Antibody binding to an acyl carrier protein from Marinoscillum

The target is an acyl carrier protein from Marinoscillum sp., possibly one domain of it, with this sequence: MITTAEIESLIKEMISKETGIRLTDMSSQSSFHQLGLDSVNSLFLLGDLEDALNLDIDPLSLYDNPTIESFSAYINDLQNARI

The starting design is an antibody Fv, made of a heavy and a light variable domain: VH: QVQLPESGPRLVKPSETLSLTCSVSGESSSTGYVIITWIRQHPGKGLEWIGNIESSENTNYSPSLKTRLTISIDTSKNQFYLRLNSATAADTAVYYCARSPGSGGGDGWGFILFIVWGQGTTVTVSS VL: DIVMTQSPLSLPVTPGEPASISCRSSQSVEYYYGFDLIDWYLQKPGQSPQLLIYLARWRFSGVPDRFSGSGSGTYFTLKISRVEAEDVGVYYCMQQSEDTITFGQGTKVEIK

The predicted pose of the binder on its target:
Amino acid sequence: MITTAEIESLIKEMISKETGIRLTDMSSQSSFHQLGLDSVNSLFLLGDLEDALNLDIDPLSLYDNPTIESFSAYINDLQNARI
Amino acid sequence: QVQLPESGPRLVKPSETLSLTCSVSGESSSTGYVIITWIRQHPGKGLEWIGNIESSENTNYSPSLKTRLTISIDTSKNQFYLRLNSATAADTAVYYCARSPGSGGGDGWGFILFIVWGQGTTVTVSS
Amino acid sequence: DIVMTQSPLSLPVTPGEPASISCRSSQSVEYYYGFDLIDWYLQKPGQSPQLLIYLARWRFSGVPDRFSGSGSGTYFTLKISRVEAEDVGVYYCMQQSEDTITFGQGTKVEIK
């Protein structure tokens, strides 16, 4: 299990690797929409997070948790619920 | 709650234009981007996709209807329009509009889920 | 165009029995990143359709856990573990490709 802060860092790295957006151009409050991501463009993030964290992540959760911080909190809650 | 009432003339004469309006109300505008899809169901038959439009005005049309079809939006009224020219008896159906979360960023295509449906309106094309 | 073929087209059931509906696509429906873009809808008598399952296996909010979806590539299945009277209606699978959407013919589930 990793912390919400570590999840945020991981998400930023994954976005940066896929899109080329610099880490310094993202904050916790950044929305995926403002970063130019949509449901299709964000599917890589779900795949990468599932692999990294061994989770099963509902694709609709990106619509409910549209910012890096809100999605990171959701992922943290998802980790805690699996035990 | 999001509502999607469909409205328009229930009887259309052959060769005339079938025109329908989908009025979107509730919380649909709070997320910015949506996709509205028109779907029809012929008497006693299954569902047929007609086409869709995003908040950005990008459209996709069913190949079988494309030459007769226009889907448009009035963003000031949150209304979506279906126009199907040169109507025939084969266009008699129940017409639905359905709402999906939209692609937000510019790729114009997201995966489409019909999470809210209108109650449908019956259009009959006959003389 | 991708053709979606459902089987069976009519499925009489006894309440409490399992039910299974299959959907076969004429070609792969995989989209980006290995996701299968197959959804399942139910149209109850006199009602508009409602979403049950999305991306082959995810239950939409409020859908009972007796509904499950599975499959990949060209073959997909919707299962109802114990059919209830409220589950009657017509079930549709749906695919979406880059620029088209296609429904299966529908499977009518009814109490026998």

Every structure and every effect on binding described here is computed, not measured. Numbering is sequential along each chain and follows no antibody scheme. Binder residues are labelled heavy or light.

In the starting model, the first light-chain loop, CDR-L1, lays aromatic side chains along the target helix carrying Val40, Leu43, Phe44 and Leu46. CDR-L2 and the framework residue light Tyr54 cover the target stretch from Asp56 to Leu60. The long third heavy-chain loop, CDR-H3, reaches target His33, Asp38, Ser39, Leu60 and Tyr63, while heavy Tyr33 in CDR-H1 hydrogen-bonds to target His33. Each variant is built on the running best and compared with it, beginning with this design.

1. Heavy Gly32Ser adds a small polar side chain in CDR-H1, where the glycine has no lasting contact with the target. The predicted effect on binding is neutral. The serine finds no partner either, which probably explains the result. Elsewhere, light Tyr33 loses its contacts with target Glu18 and Phe44 at no apparent cost. The starting design remains the running best.

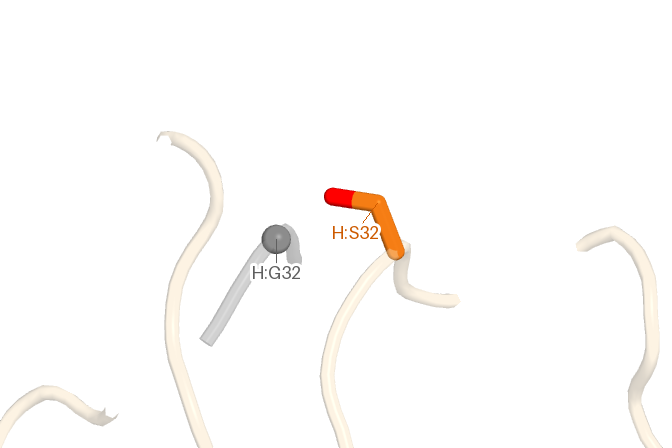
Heavy Gly32Ser, with the old side chain gray and the new one orange; target residues, blue in close-ups, are too distant to be drawn here. Throughout, dashed lines are the polar contacts of just the one model drawn; some don't hold up in repeat predictions, and the text doesn't count them.

2. Heavy Ser103Phe replaces a CDR-H3 serine that rests against target Asp38. Under this substitution, predicted affinity for the target goes up. The new ring meets target Phe32, and the likely benefit is that a large nonpolar side chain covers hydrophobic surface that serine cannot reach. This variant becomes the running best.

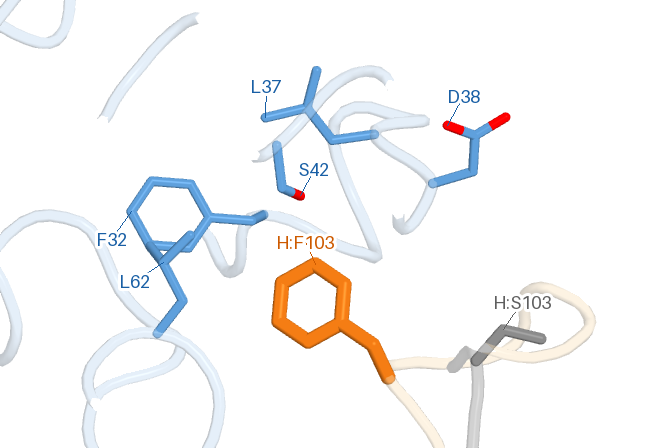
Heavy Ser103Phe, with the old binder laid onto the new pose, near target Phe32, Leu37, Asp38, Ser42 and Leu62.

3. Light Phe35Thr alters a CDR-L1 residue whose ring lies on target Leu43, Leu46 and Pro59. Once it is in the sequence, affinity is expected to be lower. Threonine only grazes target Leu43, and seems too short and polar to cover this hydrophobic patch. Light Phe35 stays.

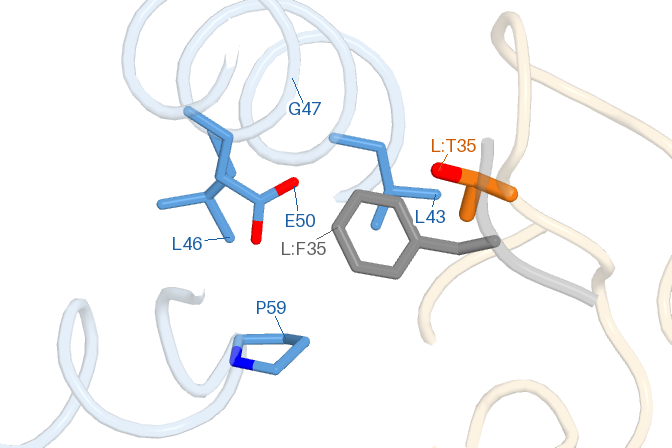
Light Phe35Thr beside target Leu43, Leu46, Gly47, Glu50 and Pro59.

4. Heavy Phe111Leu exchanges a CDR-H3 ring that touches target Leu43 for a smaller aliphatic group. The computed effect on binding is neutral. Leucine sits against target Ser39 and hydrogen-bonds to it through its own backbone, perhaps making up for the lost contact. Heavy Asp107 also comes near the like charge of target Asp38. The substitution is not carried forward.

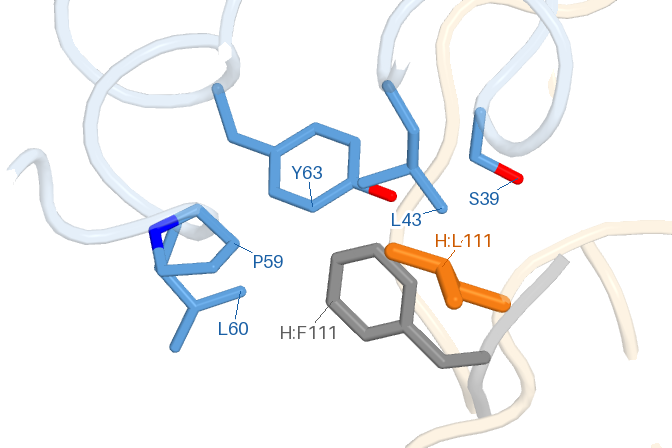
Heavy Phe111Leu among target Ser39, Leu43, Pro59, Leu60 and Tyr63.

5. Light Phe35Val puts a small nonpolar residue in place of the ring covering target Leu43, Leu46 and Pro59. Under this substitution, modelled affinity goes down. Valine makes no persistent contact, and light Tyr32 comes away from target Val40. Together with the threonine result, this suggests that the position needs reach and that hydrophobicity alone is insufficient. The running best stands.

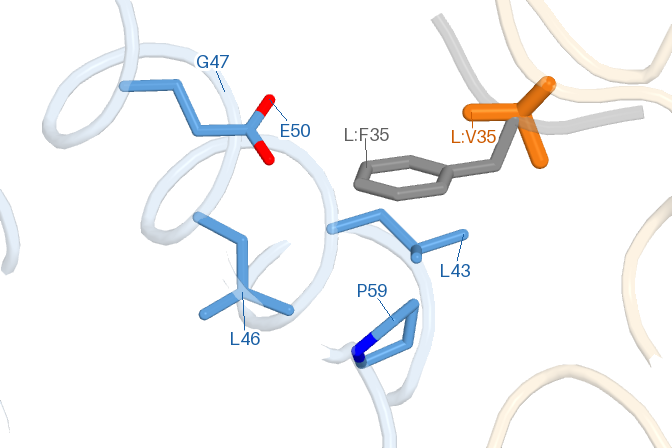
Light Phe35Val facing target Leu43, Leu46, Gly47, Glu50 and Pro59.

6. Heavy Arg99Phe removes a positive charge at the base of CDR-H3, where the arginine does not consistently touch the target. With it in the sequence, predicted affinity is essentially unchanged. The phenylalanine also stays out of the interface, which may be why so big a chemical change matters so little. The backbone of heavy Phe103 gains a hydrogen bond to target His33, but the variant is not kept.

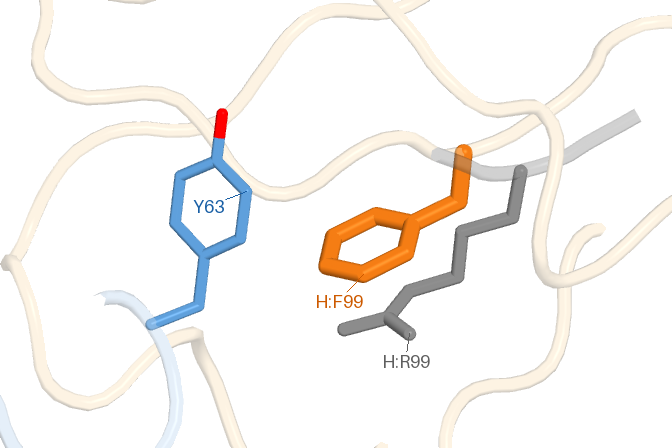
Heavy Arg99Phe, shown with target Tyr63.

7. Heavy Pro101Ile and light Tyr54His come together. The CDR-H3 proline touches target Tyr63, while the framework tyrosine hydrogen-bonds to target Asp58 and leans on Leu60. Their predicted effect on binding is negative. Isoleucine touches target Leu60 and Tyr63, histidine keeps the tyrosine's partners, and the CDR-H3 backbone gains hydrogen bonds to target Leu37 and Ser39. Light Phe35 does lose target Leu46, but the contacts give no clear explanation, and neither substitution is retained.

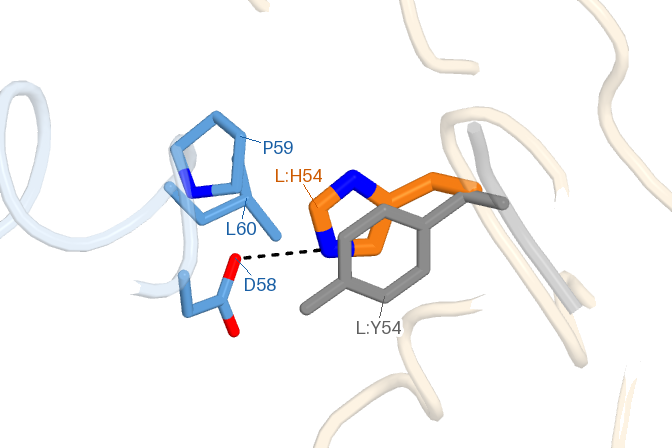
Light Tyr54His next to target Asp58, Pro59 and Leu60.

8. Heavy Trp109Leu trims a bulky CDR-H3 residue that only brushes target Ser39. Under this substitution, computed affinity goes up. Leucine itself has no regular contact, but heavy Tyr33 settles against target His33, the heavy Phe103 backbone hydrogen-bonds to that histidine, and heavy Phe111 reaches target Pro59. The benefit appears indirect, perhaps because the loop seats more easily without the tryptophan. The running best now carries heavy Ser103Phe and Trp109Leu.

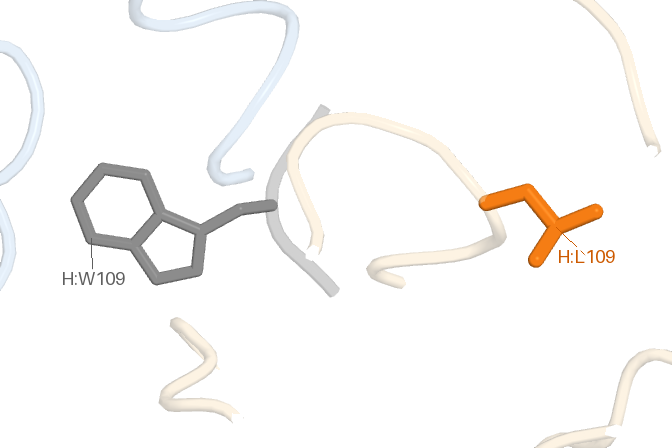
Heavy Trp109Leu, with the old binder laid onto the new pose and no target residue near enough to draw.

9. Heavy Ser30Tyr is paired with light Tyr54Thr. The CDR-H1 serine hydrogen-bonds to the backbone of target Tyr63; light Tyr54 lies along target Asp58, Pro59 and Leu60 and hydrogen-bonds to the aspartate. Once both are in the sequence, affinity is predicted to be lower. Heavy Tyr30 touches target Tyr63 and light Thr54 reaches only target Leu60, so both hydrogen bonds are gone. Other contacts shift too, with light Phe35 again losing target Leu46. Either substitution could be responsible, and both are dropped.

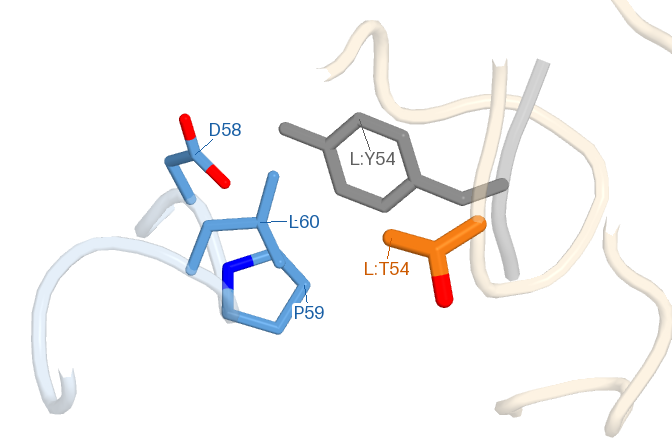
Light Tyr54Thr alongside target Asp58, Pro59 and Leu60.

10. Light Phe35Val is now made on the updated running best, where the ring contacts target Leu43, Leu46 and Gly47. Its modelled effect on binding is negative. Valine again fails to engage the target, and heavy Phe111 loses target Pro59. The same result in two backgrounds strengthens the inference that this position needs a large side chain. The phenylalanine is kept.

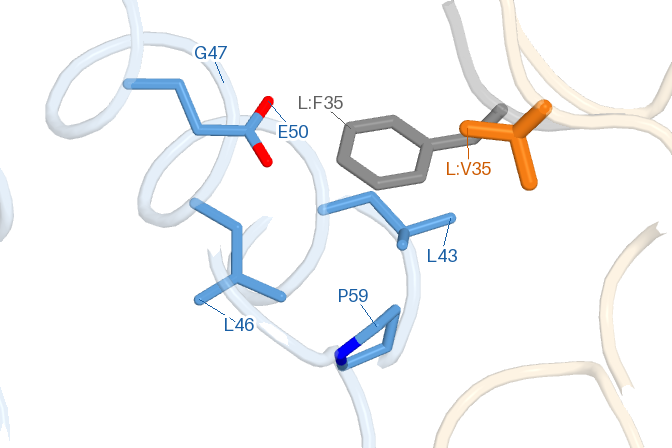
Light Phe35Val with target Leu43, Leu46, Gly47, Glu50 and Pro59.

11. Heavy Phe111Leu is combined with light Trp58Asn. The phenylalanine contacts target Ser39, Pro59 and Tyr63, and the CDR-L2 tryptophan spans target Asp56, Ile57, Asp58 and Pro59. Under the pair, predicted affinity goes down sharply. The binder cannot be placed reliably on the target, so no new contacts can be described. Since heavy Phe111Leu alone is neutral in variant 4, suspicion falls on losing the broad tryptophan ring, although the background differs and the two may act together. Neither is adopted.

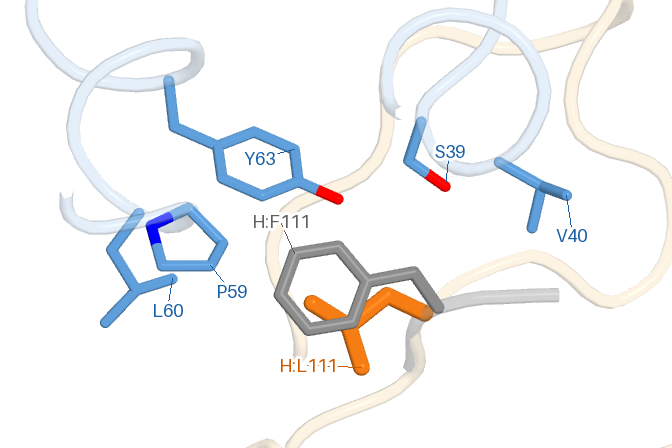
Heavy Phe111Leu, with the variant laid onto the earlier design's pose, near target Ser39, Val40, Pro59, Leu60 and Tyr63.

12. Light Tyr32Ile and light Tyr33Lys change neighbours in CDR-L1. The first tyrosine touches target Phe44, and the second has no stable partner at this stage. With both in the sequence, expected affinity is higher. Isoleucine nestles against target Val40, Leu43 and Phe44. Lysine runs past target Phe44 and Gly47 to form salt bridges with Asp48 and Asp51. Elsewhere, heavy Phe103 trades target Ser39 for Phe32, heavy Phe111 gains target Leu43, and light Phe35 gains target Pro59. Closer hydrophobic fit and complementary charge are both plausible causes, and their shares cannot be separated. Both substitutions join the running best.

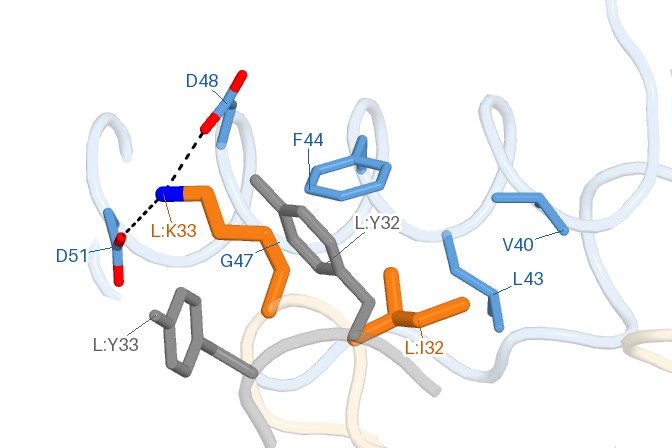
Light Tyr32Ile and Tyr33Lys along target Val40, Leu43, Phe44, Gly47, Asp48 and Asp51.

13. Heavy Thr31Ala and heavy Gly102Pro replace a CDR-H1 threonine resting on target Pro66 and a CDR-H3 glycine that skims target Tyr63. Their computed effect on binding is negative. Alanine loses the threonine's contact, while proline meets target Tyr63. Next door, heavy Phe103 gives up target Phe32 and His33 for Ser39. The rigid proline may redirect the loop, but the missing threonine could matter as well. The running best is unchanged.

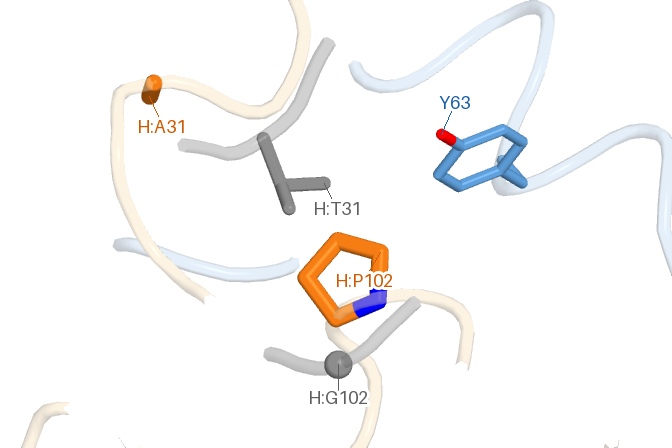
Heavy Thr31Ala and Gly102Pro near target Tyr63, with the old binder laid onto the new pose.

14. Heavy Gly102His changes only that glycine at the edge of target Tyr63. Under this substitution, predicted affinity holds steady. Histidine makes equally faint contact, and heavy Gly105 gains a main-chain hydrogen bond with target Leu37. There seems to be room for a side chain here, but little for histidine to grip. The glycine stays.

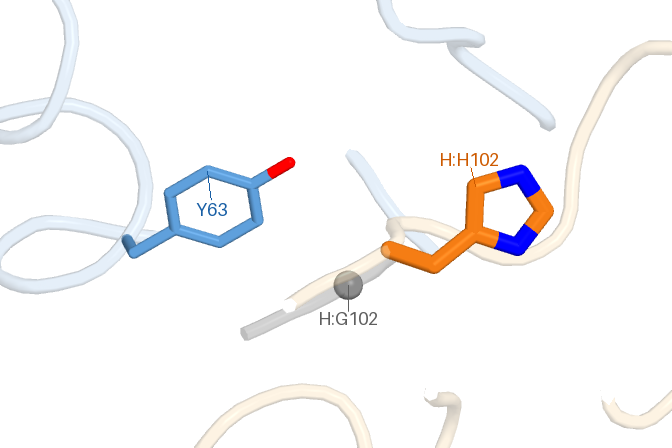
Heavy Gly102His beside target Tyr63.

15. Light Phe35Tyr adds a hydroxyl to the ring lying on target Leu43, Leu46 and Pro59. Once it is in the sequence, modelled affinity is about the same. Tyrosine preserves those contacts and hydrogen-bonds to target Glu50 and the backbone of target Ile57. The ring probably does the useful work, whereas the new bonds may only repay the cost of taking polar groups out of water. The running best keeps phenylalanine.

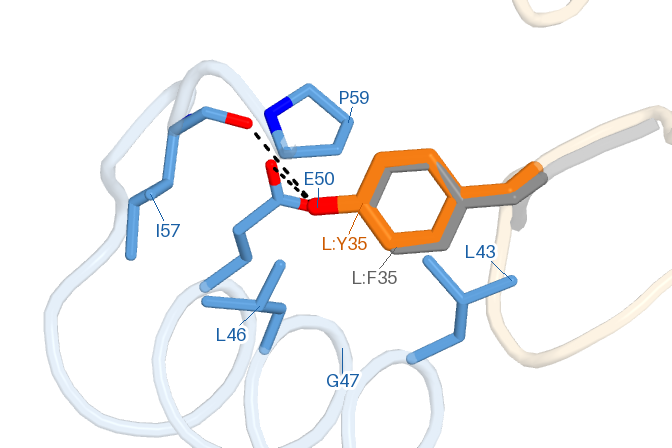
Light Phe35Tyr among target Leu43, Leu46, Gly47, Glu50, Ile57 and Pro59.

16. Heavy Phe103Leu accompanies light Tyr54His. The phenylalanine now contacts target Phe32, Asp38, Leu62 and Tyr63; the tyrosine touches target Pro59 and Leu60 and hydrogen-bonds to Asp58. The predicted effect on binding is negative. Leucine retains the backbone hydrogen bond to target His33 but rests only on Tyr63. Histidine holds target Asp58 and Leu60 but misses Pro59. Reduced coverage at either site could account for the drop, and neither substitution is kept.

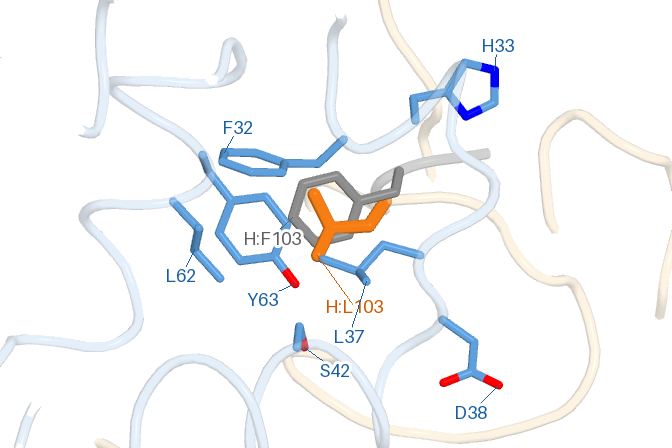
Heavy Phe103Leu with target Phe32, His33, Asp38, Leu62, Tyr63 and their neighbours.

17. Heavy Tyr33Phe and heavy Gly105Glu both lie near target His33, which the CDR-H1 tyrosine touches and hydrogen-bonds to, and which the CDR-H3 glycine just reaches. Under the pair, computed affinity holds steady. Neither new residue maintains a contact, while heavy Phe103 and Asp107 pick up target Ser39. The tyrosine's hydrogen bond thus appears dispensable, or its loss is offset. The pair is not carried forward.

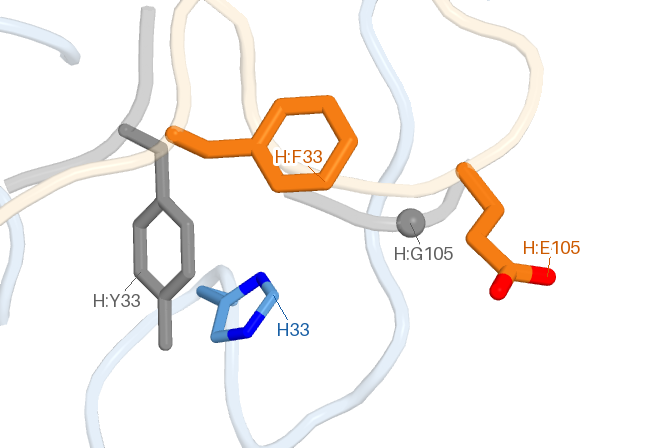
Heavy Tyr33Phe and Gly105Glu around target His33.

18. Heavy Phe103Val and heavy Phe111Leu replace two CDR-H3 rings. The first contacts target Phe32, Asp38, Leu62 and Tyr63, and the second target Ser39, Leu43, Pro59 and Tyr63. With both in the sequence, affinity is expected to be lower. Valine keeps target Leu62 and Tyr63, but the backbone hydrogen bond to target His33 disappears. Leucine retains only target Tyr63 and a backbone hydrogen bond to Ser39. Lost hydrophobic contact is the likely cause, and variants 2 and 4 point more toward heavy position 103 without settling the matter. Both rings stay.

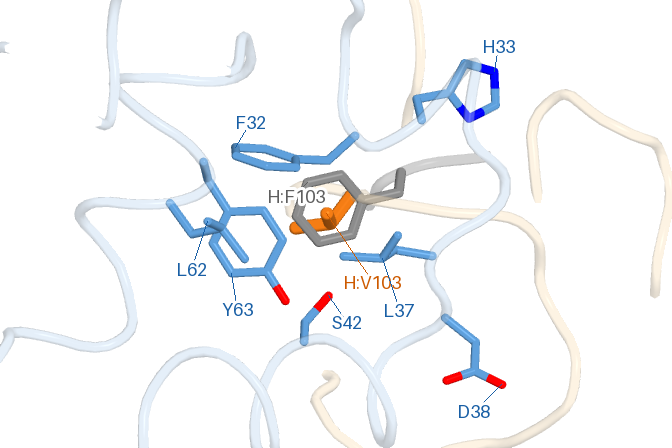
Heavy Phe103Val with target Phe32, His33, Asp38, Leu62, Tyr63 and nearby residues.

The overall best is variant 12, which carries heavy Ser103Phe and Trp109Leu with light Tyr32Ile and Tyr33Lys. Its interface is modelled with confidence, and it is predicted to bind far better than the starting design.

Its sequence is: VH: QVQLPESGPRLVKPSETLSLTCSVSGESSSTGYVIITWIRQHPGKGLEWIGNIESSENTNYSPSLKTRLTISIDTSKNQFYLRLNSATAADTAVYYCARSPGFGGGDGLGFILFIVWGQGTTVTVSS VL: DIVMTQSPLSLPVTPGEPASISCRSSQSVEYIKGFDLIDWYLQKPGQSPQLLIYLARWRFSGVPDRFSGSGSGTYFTLKISRVEAEDVGVYYCMQQSEDTITFGQGTKVEIK

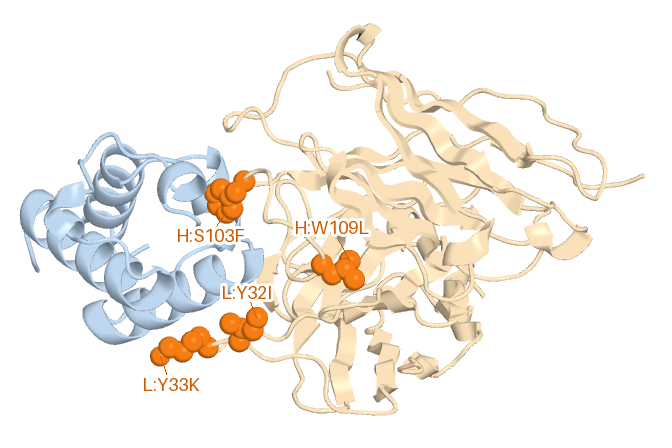
The whole final complex, with the target pale blue, the binder pale orange and the side chains that differ from the start as orange spheres.

Against this target, the predictions favor large aromatic side chains over its hydrophobic patches. Heavy position 103 does best with phenylalanine, set among target Phe32, Leu62 and Tyr63. Light position 35 calls for phenylalanine or tyrosine to span target Leu43, Leu46 and Pro59. Light Tyr54 and Trp58, which together cover target Asp56 to Leu60, also look worth preserving, although that evidence comes from paired substitutions. Along the target helix, the predictions favor light Ile32 and Lys33 as a pair, placing a branched hydrophobe by target Val40 and Phe44 and a positive charge by target Asp48 and Asp51. At heavy position 109, on the fringe of the interface, they prefer leucine to tryptophan.

The same predictions argue against small residues at light position 35 and against shrinking two interface aromatics at once, above all light Trp58 with heavy Phe111. They also disfavor heavy Pro102 combined with heavy Ala31. Extra hydrogen bonds alone bring little computed benefit, so the favored binder first keeps the target's nonpolar surface covered and then matches the acidic residues at its edge.